# Swapping side chains on a nanobody against a cyanobacterial protein

The target was a GST C-terminal domain-containing protein from Cyanobacteriota.

Target sequence: MSGVYEILAKIKAKPGMYLGRPSVSDLFMFLVGYECSRSELGIENTEEEEDFYGEFQPWLQKNLGIKTVSSWSKMIMLYCHDEKAGFEKFFSLLDEFKQRNQDLIGNEVNNTSEAVSIGLKH

Starting nanobody, numbered sequentially along the chain: QLQLQESGPGLVKPSETLSLTCTVSGGPVLRSSYASGWIRQPPGKGLEWIGDIYYRGRTNYNPSLENRVTISVDTSKNQFSLKLSSVTAADTAVYYCARMFRLGGNMKWLDVRGQGTLVTVSS

A model of the two together, with the target as the first chain:
């Protein structure tokens, strides 16, 4: 299987190879390029990819209580001392994000904006 | 490869509704990393964002247009549309449909734009 979660797993394992360093800001820009290229090549997104690209940002804004226009990489950096800590925090948040749907999918509930996880604290 | 083409009347009478359709080819009208929307350029002025629609039908509209705007999508025809009600001469502009990249945040980057269509509001 390929897809955004597969490339994210590879980047998590070898950030030096893909980003040059473990950096949440560089990860965000990598994903911008990755998705732009796939769109230009006409590669269709899976449901998991559409969920990540469409829902991670709004979920994070709700999870953190933030209404800013900043990207999710900048929002994560508000709570982290450096880019490496932000990189590690992104993957922790990604795990929380992916778990938000498992109970909902099993019960046919909608996946809009309920506060099913308040895992990230100040 | 992605192409956008505007269609609709070039002349609209004051107080009526401006209605435009954008036909998307070379790719799907909806992709969650993008928004589909409308911008316009009045004569002698810069570009003005009108609004957009994206993932699961969420819309964002320019507040200055005072709820005169409706943007909708028809995935079966791979099209999206603009309705701007109660038009005046101030709404005369070149109208462009556009696809805007948005991976995170509320910021949008213009990716692809149609050729534009002049709409004149006149009696």
């Amino acid at each position: 299987m390929s897809g955004v979660y597969e490339i994210l797993a590879k980047i998590k394992a070898k950030p030096g190879m893909y980003l040059g360093r473990p950096s949440v800001s560089d990860l965000f820009m990598f994903l911008v390029g990755y998705e732009c290229s796939r769109s230009e090549l006409g590669i269709e997104n899976t449901e998991e990819e559409e969920d990540f690209y469409g829902e991670f940002q709004p979920w994070l804004q709700k999870n953190l209580g933030i209404k800013t226009v900043s990207s999710w990489s900048k929002m994560i950096m508000l709570y982290c001392h450096d880019e490496k800590a932000g990189f590690e925090k992104f993957f922790s948040l990604l795990d929380e994000f992916k778990q938000r749907n498992q109970d909902l999918i099993g019960n046919e509930v909608n996946n809009t904006s309920e506060a099913v996880s308040i895992g990230l604290k100040h | 490869q992605l192409q956008l083409q505007e269609s609709g009347p070039g002349l609209v009478k004051p107080s009526e509704t401006l209605s435009l359709t954008c036909t998307v080819s070379g790719g799907p009208v909806l992709r969650s990393s993008y928004a589909s929307g409308w911008i316009r350029q009045p004569p002698g002025k810069g570009l003005e964002w009108i609004g957009d629609i994206y993932y699961r039908g969420r819309t964002n509209y320019n507040p200055s247009l005072e709820n005169r705007v409706t943007i909708s999508v028809d995935t079966s025809k791979n099209q999206f549309s603009l309705k701007l009600s109660s038009v005046t001469a101030a709404d005369t502009a070149v109208y462009y449909c556009a696809r805007m990249f948005r991976l995170g945040g509320n910021m949008k980057w213009l990716d692809v734009r149609g050729q534009g269509t002049l709409v004149t509001v006149s009696s």

Nothing was measured at the bench; every structure and every effect on binding was a model's prediction.

## Round 1: S32G + Y34E

The first swaps, S32G + Y34E in the binder's CDR1, reduced predicted binding. S32 had hydrogen-bonded to target E50 and nestled against it and target Y53; glycine kept only the bond from its own backbone. E34 still bonded to target S39, but lost the tyrosine's packing and brought a negative charge near target E35. Either change could have been costly, and the starting design remained the incumbent.

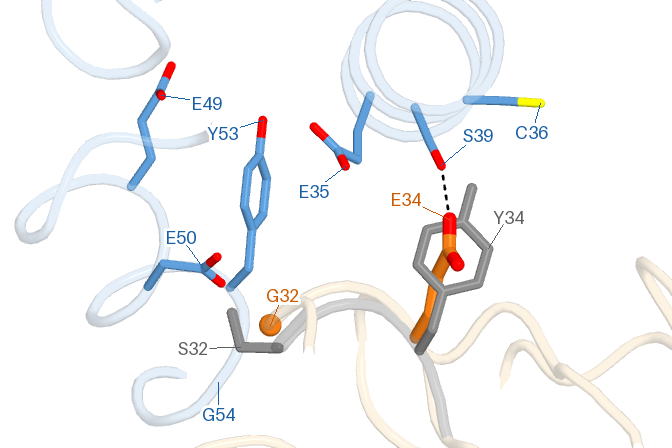
S32G + Y34E near target E35, S39, E50 and Y53, with old side chains in gray, new ones in orange and target residues in blue. In every panel, a dashed line is a polar contact in that particular model; the text counts only contacts that most of the models share.

## Round 2: L103F + N106D

Over in CDR3, L103F + N106D improved predicted binding. The phenylalanine occupied the same hydrophobic patch as the leucine, target F28, L31, V32 and Y53, perhaps filling it more fully. D106 kept the backbone hydrogen bond to target V69, settled against S70 and S71, bonded to the S71 backbone and formed a salt bridge with K74, something neutral asparagine could not do.

Binder M107 also gained contact with target F28 and M29, while binder Y55 lost target G54 and E55. The credit could not be divided between the swaps, and both were carried forward in the new incumbent.

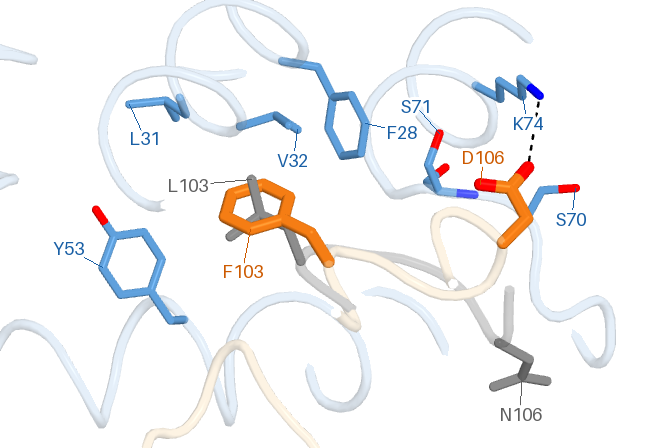
L103F + N106D with target F28, L31, V32, Y53, S71 and K74.

## Round 3: R31D + D106I

With R31D + D106I, predicted binding was sharply reduced, and the nanobody could not be placed reliably. Consider what had been removed. Binder R31, in CDR1, had made a salt bridge with target E35 and hydrogen bonds to N45 and the I43 backbone; an aspartate would probably have repelled that glutamate. Isoleucine at binder position 106 offered no charge to pair with target K74.

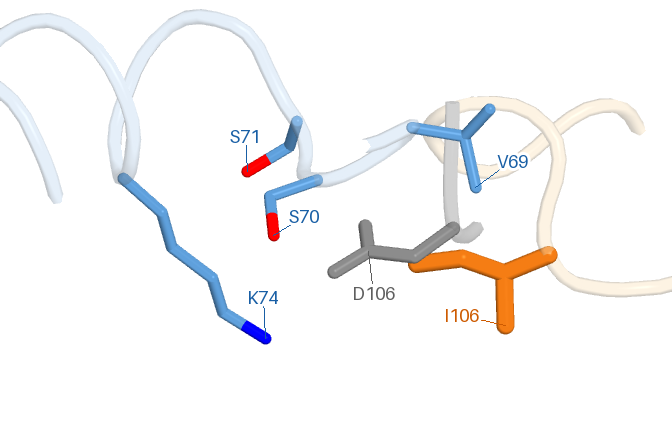
D106I laid onto the incumbent's pose, beside target V69, S70, S71 and K74.

## Round 4: S33H + Y55K

S33H + Y55K, spanning CDR1 and CDR2, greatly reduced predicted binding. Locally, the chemistry looked attractive: H33 kept a hydrogen bond to target E35 and reached R38, S39 and I43, while binder K55 formed salt bridges with target E44 and E50. But the nanobody shifted, and its R31 lost both the salt bridge to target E35 and contact with S39. The new interactions apparently did not make up for the arrangement they displaced.

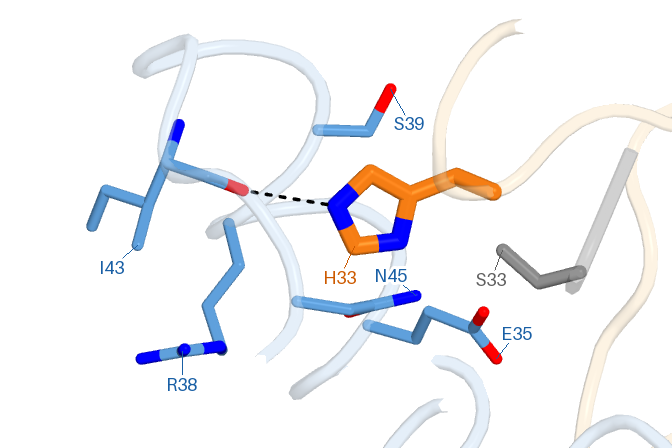
S33H among target E35, R38, S39 and I43.

## Round 5: Y34S + D106S

Next came Y34S + D106S, and a large reduction in predicted binding. No dependable complex emerged, so the old contacts were the only guide. Binder Y34 had lain against target S39 and hydrogen-bonded to it, and serine was probably too short to do likewise. The other serine removed the binder charge that had faced target K74.

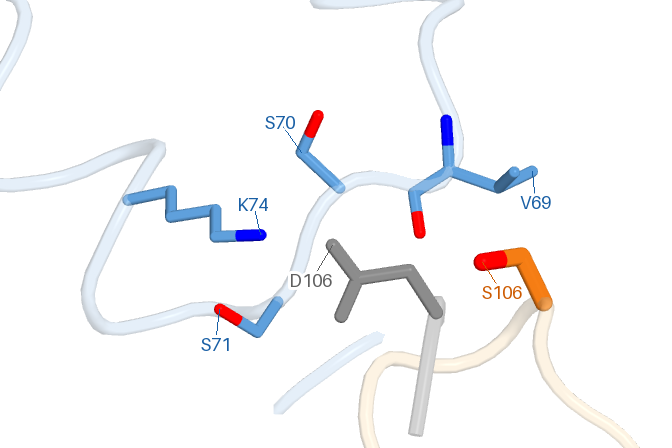
D106S superimposed on the incumbent's pose, with target V69, S70, S71 and K74.

## Round 6: R31F + G105Q

R31F + G105Q left predicted binding much reduced. F31 rested against target G42 and E44, but a phenyl ring could supply none of the arginine's polar bonds. Its binder neighbor S32 also abandoned its hydrogen bonds to target E50 for E35, S39 and N45. In CDR3, Q105 made closer contact with target Q57 and V69. The disrupted CDR1 network was a plausible cause, though a cost from glutamine could not be excluded.

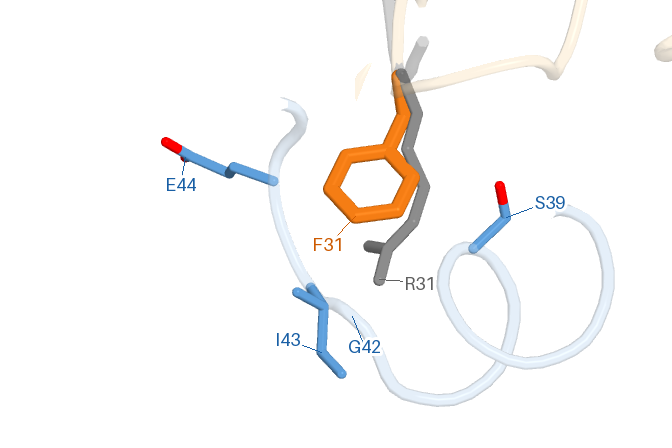
R31F near target S39, G42, I43 and E44, with the old binder laid onto the new pose.

## Round 7: F103W + G105T

The CDR3 pair F103W + G105T reduced predicted binding. Tryptophan covered the same hydrophobic patch as phenylalanine and added a hydrogen bond to the backbone of target Y53. Threonine only grazed target V69 and S70, much as glycine had. The contacts did not explain the decline; the larger ring or the branched threonine may have strained the loop.

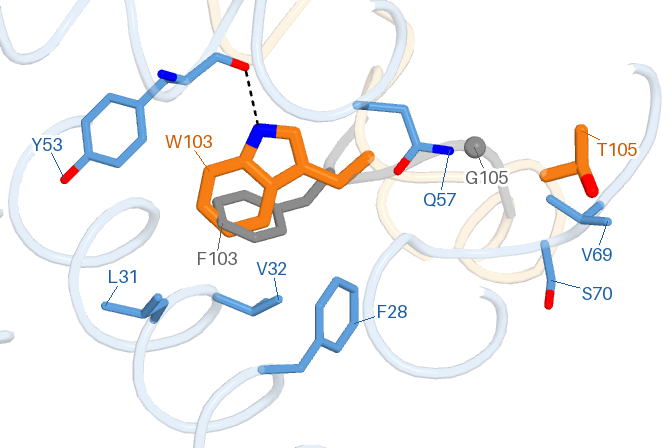
F103W + G105T with target F28, L31, V32, Y53, V69 and S70.

## Round 8: S32G + G105A

When S32G + G105A was tried, predicted binding was reduced. Alanine's methyl group brought closer contact with target Q57, V69 and S70. Meanwhile, glycine gave up the serine's side-chain hold on target E50 and Y53, and binder R56 lost its salt bridge to target E55. Those losses may have outweighed the added packing.

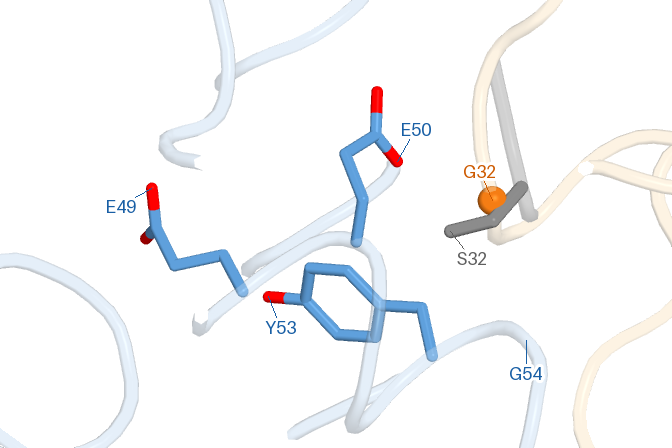
S32G beside target E49, E50, Y53 and G54.

## Round 9: R31H + S32K

The adjacent swaps R31H + S32K reduced predicted binding steeply, leaving the binder's placement uncertain. Histidine, shorter and mostly neutral, was an unlikely substitute for arginine opposite target E35. You might have expected lysine to suit target E50, but the serine had fitted closely against that residue's backbone and side chain, perhaps leaving no room for anything long.

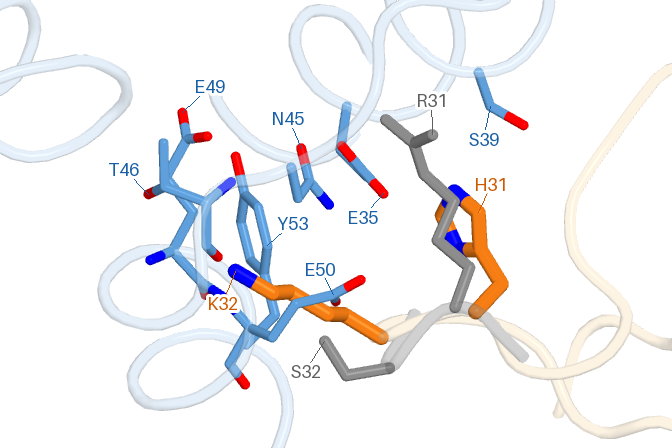
R31H + S32K laid onto the incumbent's pose, near target E35, S39, N45, E50 and Y53.

## Round 10: S32G + Y54S

After S32G + Y54S, predicted binding was essentially unchanged. Glycine again retained only its backbone bond to target E50, and binder position 54, in CDR2, made no lasting target contact with either side chain. Binder S33 picked up target Y53, while binder R56 lost its salt bridge to target E55. Both shifts had also appeared in round 8, so they did not explain why losing the serine was tolerated here. The incumbent stayed.

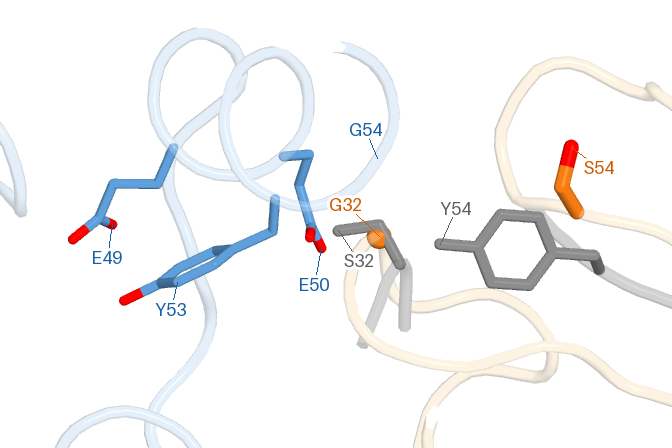
S32G + Y54S with target E49, E50, Y53 and G54.

## Round 11: S32E + F103M

S32E + F103M brought a severe reduction in predicted binding, with no trustworthy bound arrangement. In the incumbent's geometry, E32 would have pressed a longer, negative side chain against target E50. M103 remained hydrophobic, but traded a rigid ring for a flexible chain in the patch around target F28 and Y53. Charge repulsion seemed the likelier problem, although neither swap was tested alone.

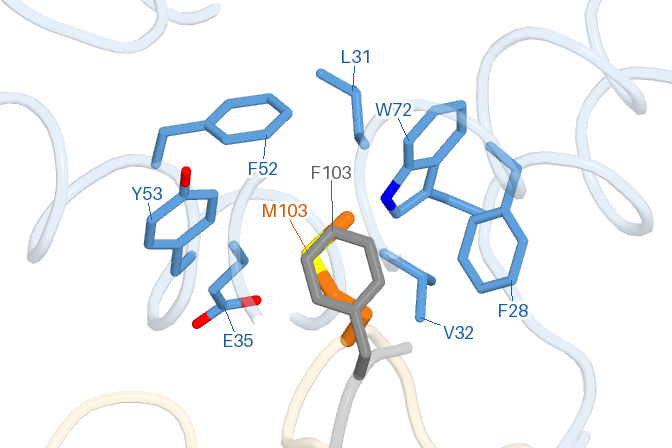
F103M among target F28, L31, V32, Y53 and W72.

## Round 12: R56K + F101Y

Two conservative swaps, R56K + F101Y, reduced predicted binding. In CDR2, R56 had formed salt bridges with target D51 and E55, whereas lysine merely brushed E55. In CDR3, Y101 lay against target V32 and C36 just as phenylalanine had. Notice that keeping the charge did not keep the salt bridges: arginine's reach and broad tip may have mattered, though the tyrosine's hydroxyl could also have carried a cost.

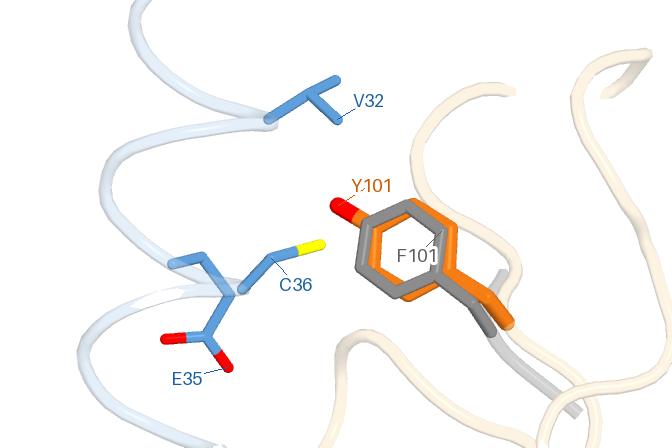
F101Y next to target V32, E35 and C36.

## Round 13: S33A + Y34R

Back in CDR1, S33A + Y34R gave reduced predicted binding. Alanine still touched target E35 but lacked the hydroxyl that had bonded to it. R34 kept a hydrogen bond to target S39 and added a salt bridge with E35, while losing the tyrosine's packing. An extra charge pair apparently did not repay the missing hydroxyl and ring.

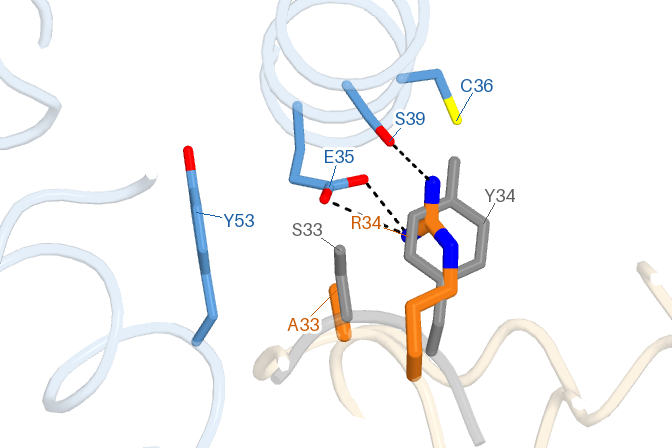
S33A + Y34R with target E35, C36, S39 and Y53.

## Round 14: R56V + D106Y

With R56V + D106Y, predicted binding was strongly reduced, and the model found no convincing way to seat the nanobody. Each swap removed a charge that had complemented the target: R56 opposite target D51 and E55, and D106 opposite target K74. Every replacement of D106 so far had ended this way, though always alongside a second interface change.

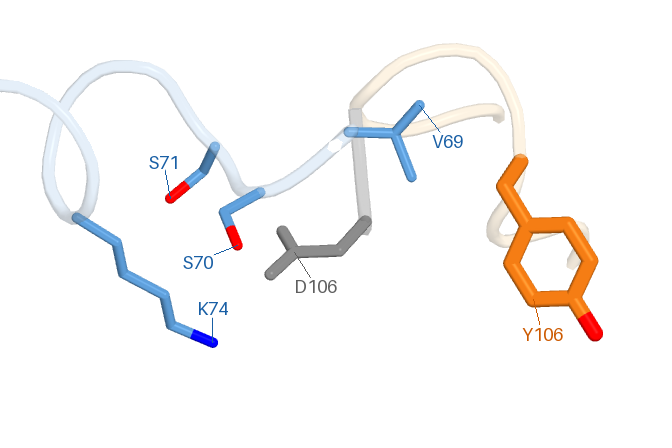
D106Y overlaid on the incumbent's pose, beside target V69, S70, S71 and K74.

## Round 15: G105A + M107V

G105A + M107V, both in CDR3, improved predicted binding. Where glycine had only skimmed the surface, alanine sat against target Q57 and V69, and its backbone bonded to target S71. Binder D106 gained hydrogen bonds to that serine too. Valine kept the methionine's contact with target F28 and exchanged target M29 for V32.

Less flexible residues may have steadied the loop in a snug fit. G105A had also been part of the decline in round 8, so the gain could be assigned only to the pair. Both joined F103 and D106 in the new incumbent.

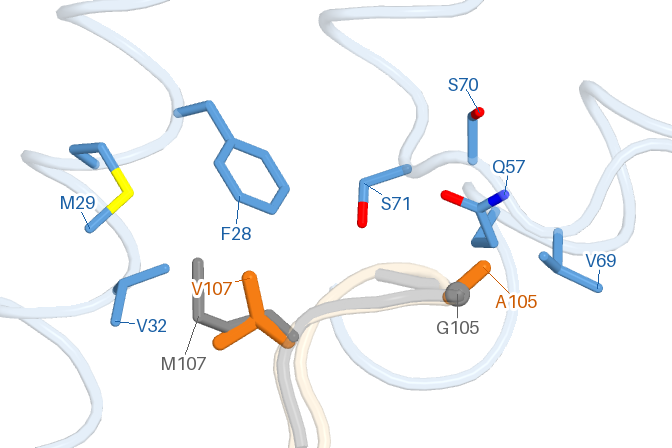
G105A + M107V among target F28, M29, V32, Q57, V69 and S71.

## Round 16: S32G + Y54S

S32G + Y54S returned on the updated incumbent and reduced predicted binding. The local picture matched round 10: glycine lost the serine's side-chain contacts with target E50 and Y53, and binder position 54 had no stable partner on the target. The same pair thus fared differently in two closely related designs, for reasons the contacts did not reveal.

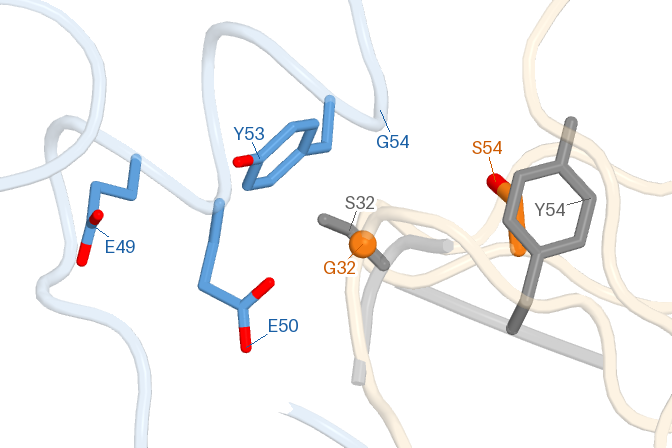
S32G + Y54S near target E49, E50, Y53 and G54.

## Round 17: S32G + W109F

For S32G + W109F, predicted binding was reduced by a wide margin. Besides the familiar losses at target E50 and Y53, the binder gave up the contact between its CDR3 tryptophan and target V32; the smaller phenylalanine scarcely reached target C36. This fall exceeded those of the other S32G pairs, suggesting that the tryptophan's bulk supported the interface or the loop itself.

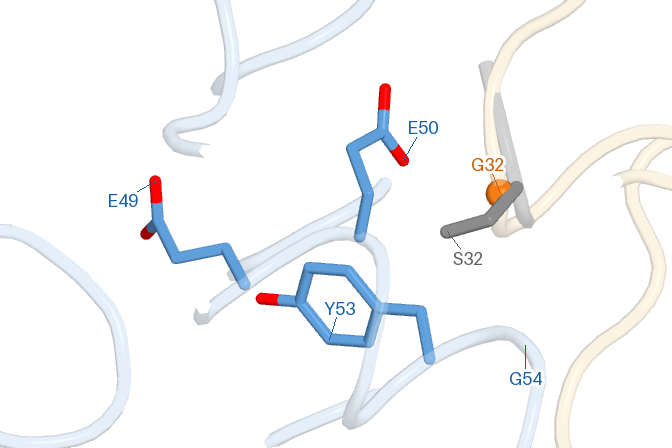
S32G facing target E49, E50, Y53 and G54.

## Round 18: L30I + S32G

The CDR1 pair L30I + S32G reduced predicted binding. Binder position 30 made only glancing contact with target E50, whether leucine or isoleucine. Glycine once more kept just its backbone hydrogen bond to that glutamate. The missing serine side chain was the visible loss, although isoleucine might also have altered the loop. Neither swap was kept.

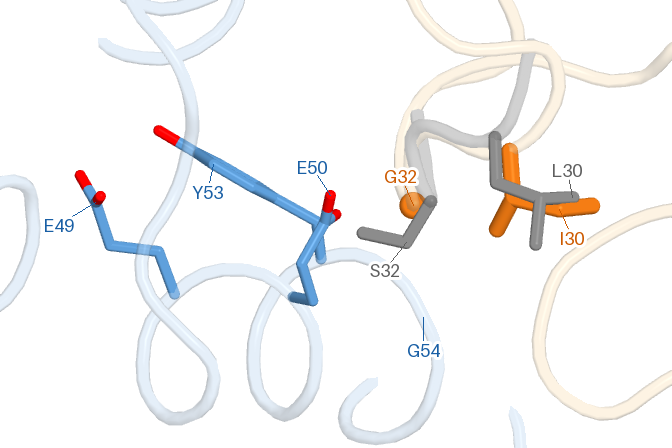
L30I + S32G with target E49, E50, Y53 and G54.

## L103F + G105A + N106D + M107V

The best design overall was the incumbent from round 15. Its four swaps all lay in CDR3, its interface was modelled with confidence, and its predicted binding was greatly improved over the start.

Final sequence: QLQLQESGPGLVKPSETLSLTCTVSGGPVLRSSYASGWIRQPPGKGLEWIGDIYYRGRTNYNPSLENRVTISVDTSKNQFSLKLSSVTAADTAVYYCARMFRFGADVKWLDVRGQGTLVTVSS

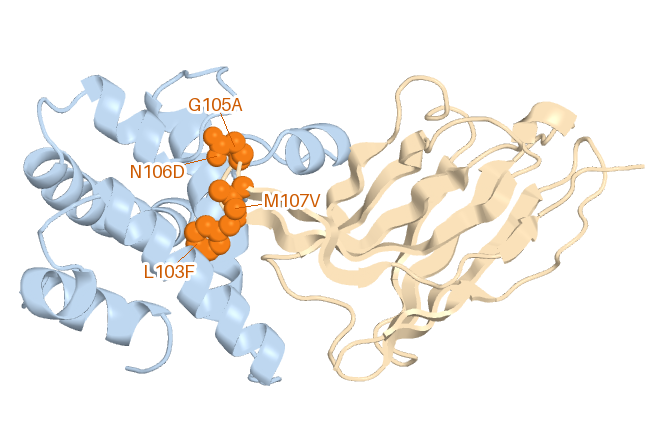
The whole final complex, with the target in pale blue, the binder in pale orange and the side chains of L103F + G105A + N106D + M107V as orange spheres.

So what did this target want? In the binder's CDR3, the predictions favored hydrophobic side chains, F101, F103, V107 and W109, over the surface formed by target F28, L31, V32, C36 and Y53. Beside these, they favored a small alanine at 105 against target Q57 and V69, and an aspartate at 106 to meet target S71 and K74.

Across the target's acidic surface, they favored the binder's original polar residues: R31 and S33 for target E35, Y34 for target S39, and a small hydroxyl at 32 for target E50. In CDR2, Y55, R56 and R58 together covered target E47, D51 and E55, though R58 was never varied.

The predictions disfavored designs that removed the charges at binder positions 31, 56 or 106, put acids beside target glutamates, lengthened residue 32 or shrank W109. Glycine at 32 broke even at best, and an added salt bridge was no gain when established contacts were lost with it. Because every swap came with a partner, these preferences remained inferences from pairs.